Scientist: The target is serine O-acetyltransferase from Ruegeria arenilitoris, an enzyme of cysteine biosynthesis. Our site lies toward its C-terminus, across strands, loops and a short helix.

The target sequence is: MTDAIENKSQQRPETAFRVFLDDWRRHRPSGIRVMWALSVYRFGRFAAKRQVWLFRKVLGFIYTTIQPTSALLGGLYLERSTKVGEEPHFMHGGNIQINPGSVIGNRVGIMHGVTLGTGPHRENQQRITPVIGDDCFLGCNCSILGGVTIGDRSVVSANSLVISDVPPDSVAIGVPAKVVPKTLFGATK

The starting nanobody is: QVQLVESGGGSVQAGGSLRLSCAASGKTSSIYNMGWFRQAPGKEREGVAALRWSDGKTYYADSVKGRFTVSLDNAKNTVYLQMNSLKPEDTALYYCAAFVKLGDRDDYRNLAIYWGQGTQVTVSA

Predicted starting complex, target first:
Amino acid sequence: MTDAIENKSQQRPETAFRVFLDDWRRHRPSGIRVMWALSVYRFGRFAAKRQVWLFRKVLGFIYTTIQPTSALLGGLYLERSTKVGEEPHFMHGGNIQINPGSVIGNRVGIMHGVTLGTGPHRENQQRITPVIGDDCFLGCNCSILGGVTIGDRSVVSANSLVISDVPPDSVAIGVPAKVVPKTLFGATK
Amino acid sequence: QVQLVESGGGSVQAGGSLRLSCAASGKTSSIYNMGWFRQAPGKEREGVAALRWSDGKTYYADSVKGRFTVSLDNAKNTVYLQMNSLKPEDTALYYCAAFVKLGDRDDYRNLAIYWGQGTQVTVSA
Repeated sequence: MTDAIENKSQQRPETAFRVFLDDWRRHRPSGIRVMWALSVYRFGRFAAKRQVWLFRKVLGFIYTTIQPTSALLGGLYLERSTKVGEEPHFMHGGNIQINPGSVIGNRVGIMHGVTLGTGPHRENQQRITPVIGDDCFLGCNCSILGGVTIGDRSVVSANSLVISDVPPDSVAIGVPAKVVPKTLFGATK
Repeated sequence: QVQLVESGGGSVQAGGSLRLSCAASGKTSSIYNMGWFRQAPGKEREGVAALRWSDGKTYYADSVKGRFTVSLDNAKNTVYLQMNSLKPEDTALYYCAAFVKLGDRDDYRNLAIYWGQGTQVTVSA
């Protein structure tokens, strides 16, 4: 669990600038607000990884000072401690709420109004926030709550409430969401 | 925007057949798929079969392949589920569902779901 979570969020240090540029390229038509919020997130992670403690503290202070502008102006709540993989795509921006305990894999598309949050604590379950697999798509205004896992290549459709695990290659639809294989929609695995 | 009316449920002996109907009305041009789900007492609702609206292509759960057939009457916007060789394990409340596009594209990533009221199917041993 812990190793998989950390692996999904790892980024190579020498590509930090490339990740920043890639984020800008992917979001260029989406508007400056989302780009600002994502840039602040990336800066915050860069600042946290500095080896020289004074450098780390100064950059961290700068991050803390500018971070509120991300939430207020960018419409994206994404704290620097949140583990997000490579090539996220925040579509349309606005009212995207991501609990810092969440883990988001690589190449995940996230529409506006998405909430990743805590949910009811299940017996014998230590994790209370979602883990989103690689190549997933989170439809607008969906809510994914609790220590659930969204398997790789799965889709959460718009306006859905997910409170149970979603296997890979699946579509979750409804309130509460029901899971169907992608094959019932004619999609390949 | 889409209303679904189910009919055709009932009781039958094992090995028998039933045909369920689901008539769709309203903004049916926005439908991506229609399908059938079932829920037995104490179990989760599960997908049974689906039909893609644009080309009529059908998809089935492994548990019903070869026994159930889904079809579409375009003129009536009605989807049928022909259930043959019924087993007591098929006893459930059967729901029709419409998966409706939220945009102009044929994209299953942005669908809403509309449910019918459910129709009971009971298969006696």

Colleague: Every structure and outcome here is a model's prediction, with no binding measurements behind it. Numbering is sequential along each chain; the residues we discuss above 130 are the target's, the rest the nanobody's.

Scientist: Take glutamine in place of Arg52 and phenylalanine in place of Tyr108. Arg52, in CDR2, grazes Phe185; Tyr108, in CDR3, rests against Val155, Val171, Lys182, Phe185 and Ala187.

Colleague: The mutant performs about equally in silico, so the baseline stays. Phe108 keeps those contacts, suggesting the hydroxyl is dispensable.

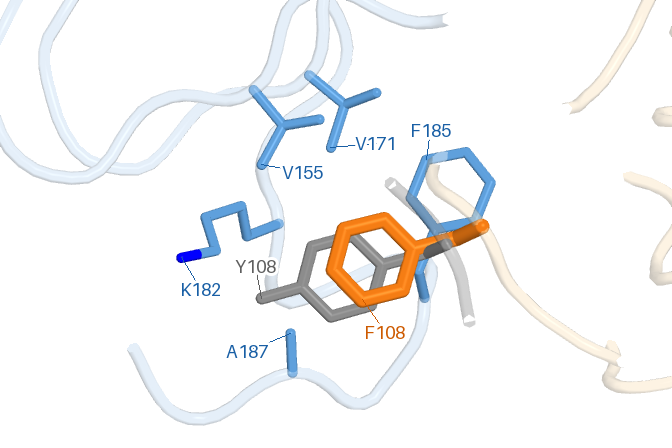
Phenylalanine in place of Tyr108 near Val155, Val171 and Phe185, with the old side chain gray, the new orange and target residues blue. Here and below, any dashes link polar atoms that lie close in one sampled model; the text goes by what most predictions agree on, which may be fewer bonds.

Scientist: And histidine in place of Arg52, with serine in place of Tyr108?

Colleague: That underperforms in silico. His52 has no stable contact, and Ser108 retains only Val171 and Phe185. Serine may be too small and polar for this largely hydrophobic patch.

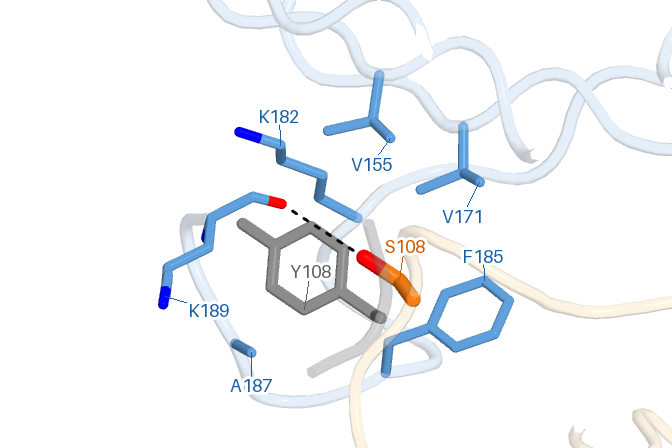
Serine in place of Tyr108 near Val155, Val171 and Phe185.

Scientist: What about tryptophan in place of Tyr59 and tyrosine in place of Phe99? Tyr59, in CDR2, covers Leu184, Phe185 and Gly186; Phe99, in CDR3, meets Ile173 and Phe185.

Colleague: The calculation disfavors it and finds no reliable pose. Both side chains grow, so either might crowd the interface.

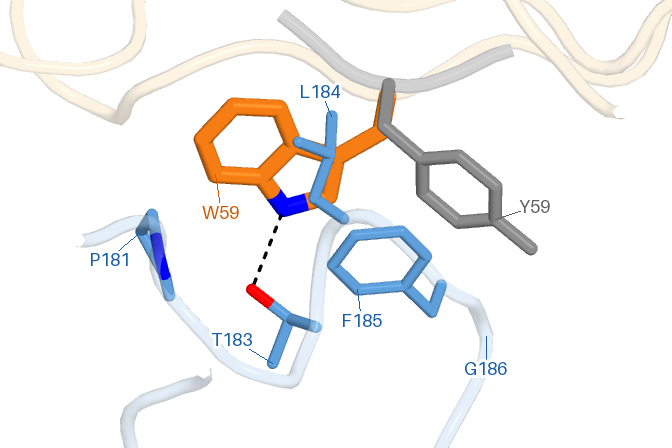
Tryptophan in place of Tyr59 near Leu184, Phe185 and Gly186.

Scientist: Consider glutamate in place of CDR1's Tyr32, isoleucine in place of Arg52, aspartate in place of Asn110 and proline in place of Ala112. The first two brush Phe185, Asn110 skims Phe137, Cys140 and Ala158, and Ala112 lacks steady contact.

Colleague: This is expected to reduce affinity sharply, and the placement becomes uncertain. New negative charges or a proline constraining CDR3 could be responsible.

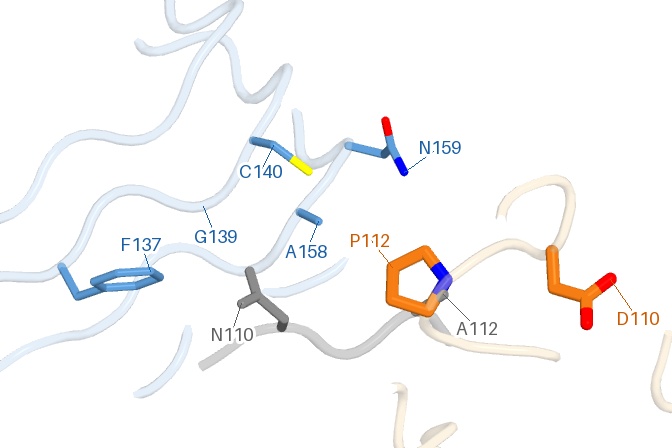
Aspartate in place of Asn110 and proline in place of Ala112, overlaid on the baseline pose near Phe137, Cys140 and Ala158.

Scientist: Within CDR3, take arginine in place of Lys101, serine in place of Gly103, tyrosine in place of Arg109 and valine in place of Ile113. Only the latter two engage: Arg109 with Phe137 and Val155, Ile113 with Ile173.

Colleague: The calculation has no real preference, so the baseline stands. The contacts persist, and Tyr109 adds backbone hydrogen bonds to Ser157 and Ala158. Arginine's charge seems unnecessary there.

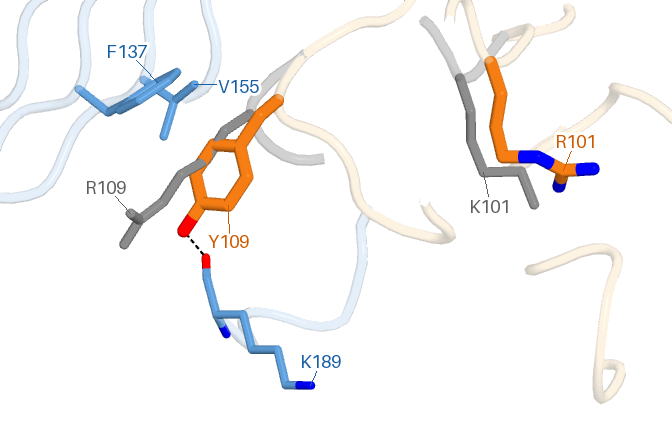
Tyrosine in place of Arg109 and arginine in place of Lys101, with Phe137, Val155 and Lys189.

Scientist: Suppose we have glutamine in place of Asn33 and serine in place of Arg109. Asn33, in CDR1, hydrogen-bonds to Leu184's backbone and touches Phe185.

Colleague: That outperforms in silico and becomes the baseline. Gln33 preserves both contacts. Ser109 leaves Val155, keeps Phe137 and bonds through its backbone to Ser157 and Ala158. Tyr108's backbone also bonds to Ser157, and Arg52 to Phe185's backbone. A small residue may help CDR3 settle, though Tyr109 makes the same bonds and Gln33 could contribute.

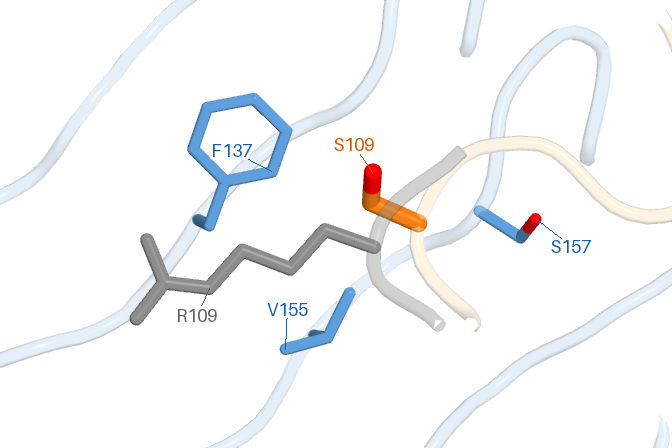
Serine in place of Arg109 near Phe137, Val155 and Ser157.

Scientist: How about tyrosine in place of Ala112, which grazes Ile173, and glycine in place of Ile113, which packs against it?

Colleague: Predicted affinity hardly changes, and neither is kept. Gly113 only skims Ile173, and residues 109 to 111 lose their Ser157 bonds. New framework contacts, Phe37 with Leu184 and Arg45 with the like-charged Lys178, don't clearly explain the tie.

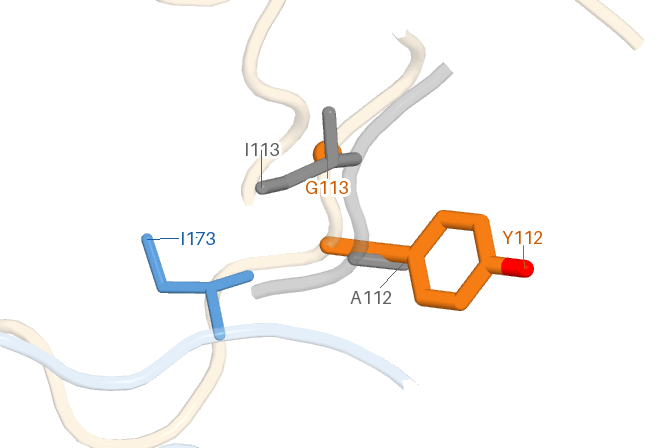
Glycine in place of Ile113 and tyrosine in place of Ala112 near Ile173.

Scientist: Now serine in place of Tyr32, arginine in place of Tyr59, asparagine in place of Ser109 and leucine in place of Ile113. Both tyrosines lie against Phe185, Ser109 against Phe137, and Ile113 against Ile173.

Colleague: The mutant is strongly disfavored by the calculation, with no trustworthy pose. Removing two rings from around Phe185 is a plausible cause.

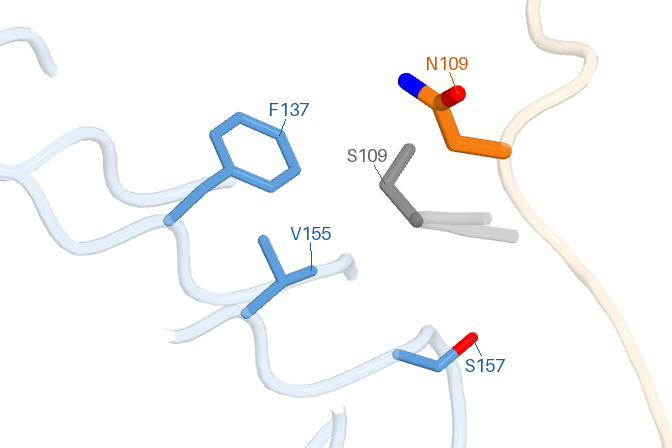
Asparagine in place of Ser109, overlaid on the baseline pose near Phe137, Val155 and Ser157.

Scientist: And histidine in place of Arg105, with arginine in place of Leu111? Arg105 has no steady partner; Leu111 touches Ile173 and Phe185, its backbone bonding to Ser157.

Colleague: It underperforms badly in silico, and the model cannot place it confidently. A charge between those hydrophobic residues would probably be costly.

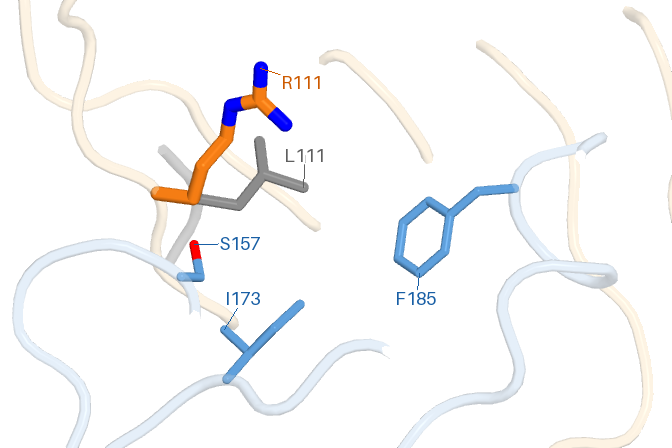
Arginine in place of Leu111, overlaid on the baseline pose near Ser157, Ile173 and Phe185.

Scientist: What of isoleucine in place of Arg52, which now bonds to Phe185's backbone, and valine in place of Ile113, beside Ile173?

Colleague: They are expected to reduce affinity greatly. Val113 still meets Ile173, but Ile52 touches Gly186 and cannot supply arginine's hydrogen bond, while Tyr32 and Leu111 lose Phe185. Since an earlier mutant tolerates Val113, position 52 is the likelier cause.

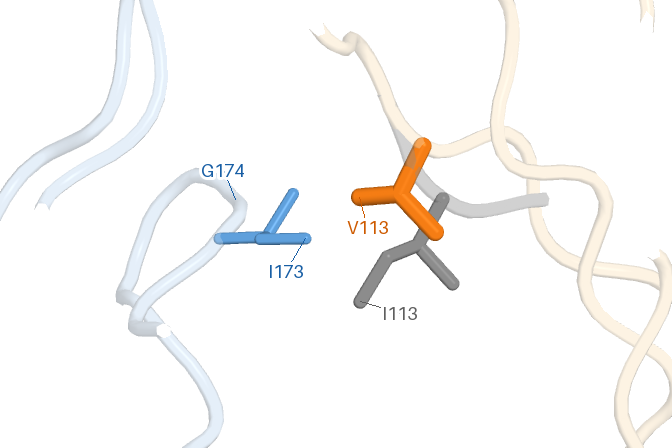
Valine in place of Ile113 near Ile173 and Gly174.

Scientist: Take threonine in place of Tyr59, valine in place of Leu102, proline in place of Arg105 and phenylalanine in place of Leu111. Tyr59 and Leu111 both contact Phe185, Leu102 brushes Ala158 and Asn159, and Arg105 is unengaged.

Colleague: The calculation heavily disfavors that, leaving the pose unresolved. Threonine may cover too little of Leu184 and Phe185, but any of these could matter.

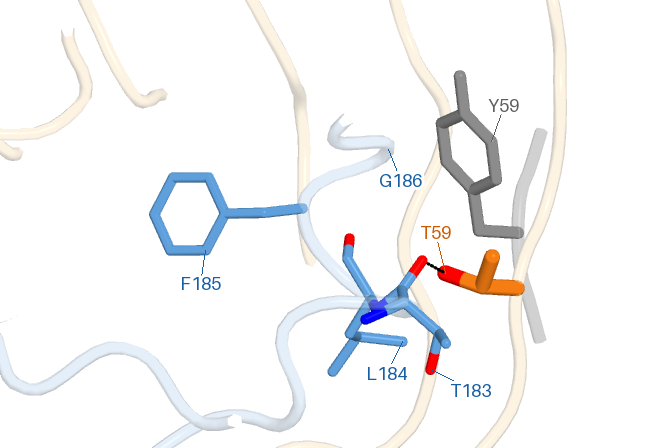
Threonine in place of Tyr59 near Leu184, Phe185 and Gly186.

Scientist: What about valine in place of Phe99 and aspartate in place of Asn110? Phe99 now spans Ile173, Val180 and Phe185, and Asn110's backbone bonds to Ser157.

Colleague: This underperforms by a wide margin in silico, with no dependable pose. Valine might leave a hydrophobic gap, though Asp110 also appears in an earlier heavily disfavored mutant.

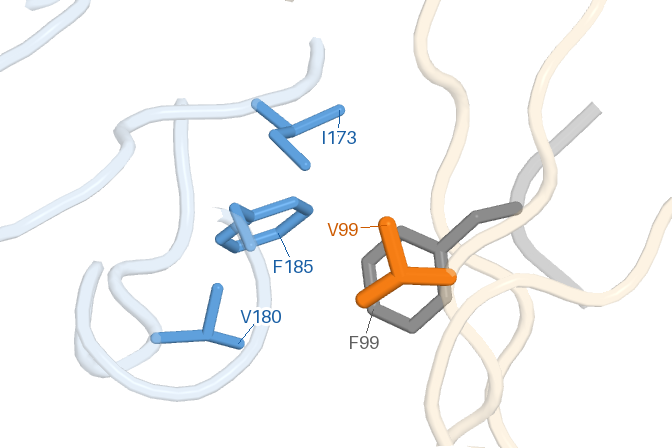
Valine in place of Phe99 near Ile173, Val180 and Phe185.

Scientist: Consider tyrosine in place of Leu102 and isoleucine in place of Tyr108. Leu102 just reaches Ala158 and Asn159; Tyr108 covers Val155, Val171, Lys182 and Phe185.

Colleague: The pair is expected to enhance affinity and gives the new baseline. Tyr102 packs against both loop residues and hydrogen-bonds to Asn159. Ile108 keeps Val155, Phe185 and the backbone bond to Ser157, though Leu111 loses Phe185. Tyrosine's reach and polarity may suit that loop, while 108 apparently needs no ring.

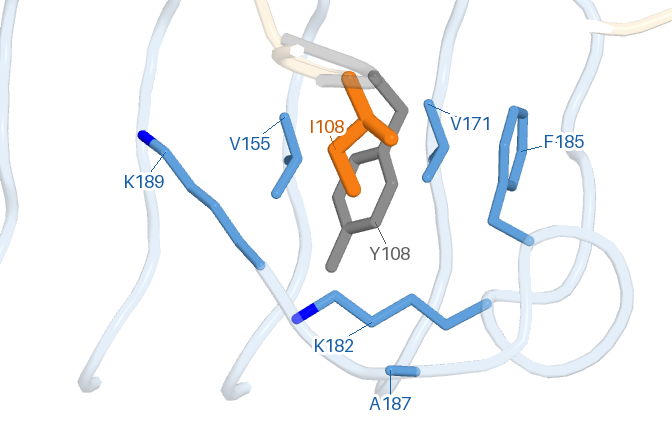
Isoleucine in place of Tyr108 near Val155, Val171 and Phe185.

Scientist: Then asparagine in place of Tyr102, phenylalanine in place of Ile108, isoleucine in place of Leu111 and threonine in place of Ile113? Their present partners include Asn159, Val155, Ser157 and Ile173, respectively.

Colleague: That is expected to reduce affinity steeply, and no convincing pose emerges. Phe108 is tolerated earlier, which hints at the others, perhaps the loss of Tyr102's packing.

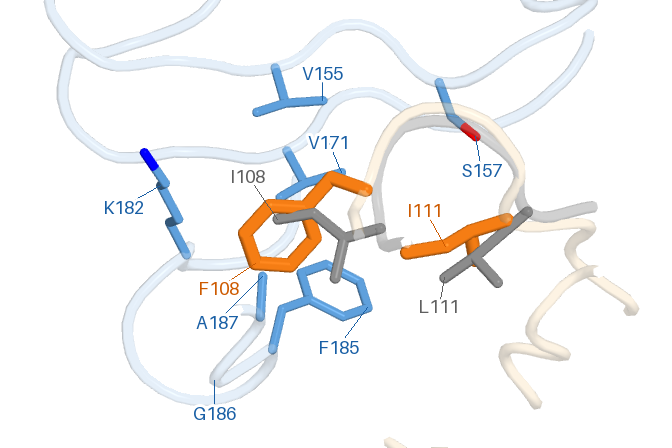
Phenylalanine in place of Ile108 and isoleucine in place of Leu111 near Val155, Ser157 and Phe185.

Scientist: Take serine in place of CDR2's Asp55, tyrosine in place of Phe99, proline in place of Asp104 and lysine in place of Ala112. Neither aspartate has steady contact, Phe99 meets Ile173, Val180 and Phe185, and Ala112 grazes Ile173.

Colleague: The calculation favors it, and all four carry forward. Tyr99 keeps Ile173 and Phe185 but loses Val180, while the others make little or no contact, so contacts don't explain the gain. It does suggest that Trp59 is the trouble in the earlier Tyr99 mutant, although the background differs.

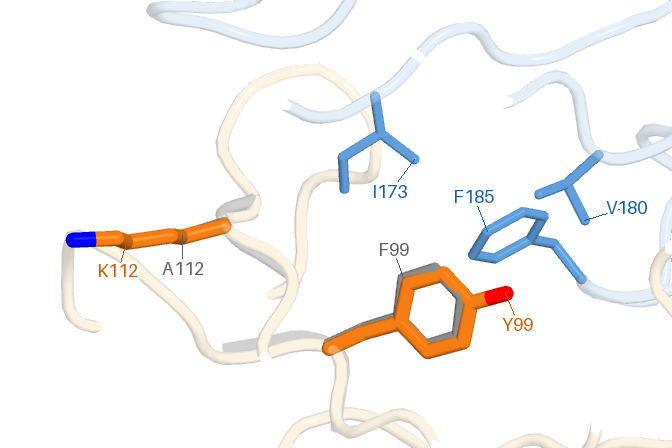
Tyrosine in place of Phe99 and lysine in place of Ala112 near Ile173, Val180 and Phe185.

Scientist: Which design is best overall?

Colleague: That last mutant, which far outperforms the start in silico and has a confidently predicted interface.

Its sequence is: QVQLVESGGGSVQAGGSLRLSCAASGKTSSIYQMGWFRQAPGKEREGVAALRWSSGKTYYADSVKGRFTVSLDNAKNTVYLQMNSLKPEDTALYYCAAYVKYGPRDDISNLKIYWGQGTQVTVSA

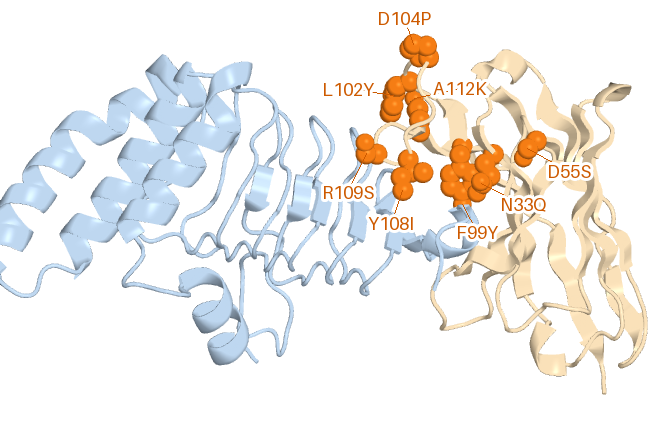
The final complex, with the target pale blue, the nanobody pale orange and side chains differing from the start as orange spheres.

Scientist: So what does this target want?

Colleague: The predictions favor surrounding the target's Phe185 with aromatics at binder positions 32, 59 and 99, and a hydrophobic residue at 108. They favor hydrogen-bond donors, Gln33 and Arg52, facing the backbone of Leu184 and Phe185. In CDR3, the preferred design has tyrosine at 102 reaching Asn159, serine at 109, and the backbone of 108 to 111 bonding to Ser157. In the framework, Phe37 meets Val180, Trp115 meets Lys178, and Asp62 forms a salt bridge with Lys189.

Mutants that replace Tyr59 or Leu111, put isoleucine at 52 or aspartate at 110, or shrink 99 to valine or 108 to serine are all disfavored. Those mutations always arrive with others, so they are suspects to avoid rather than established causes.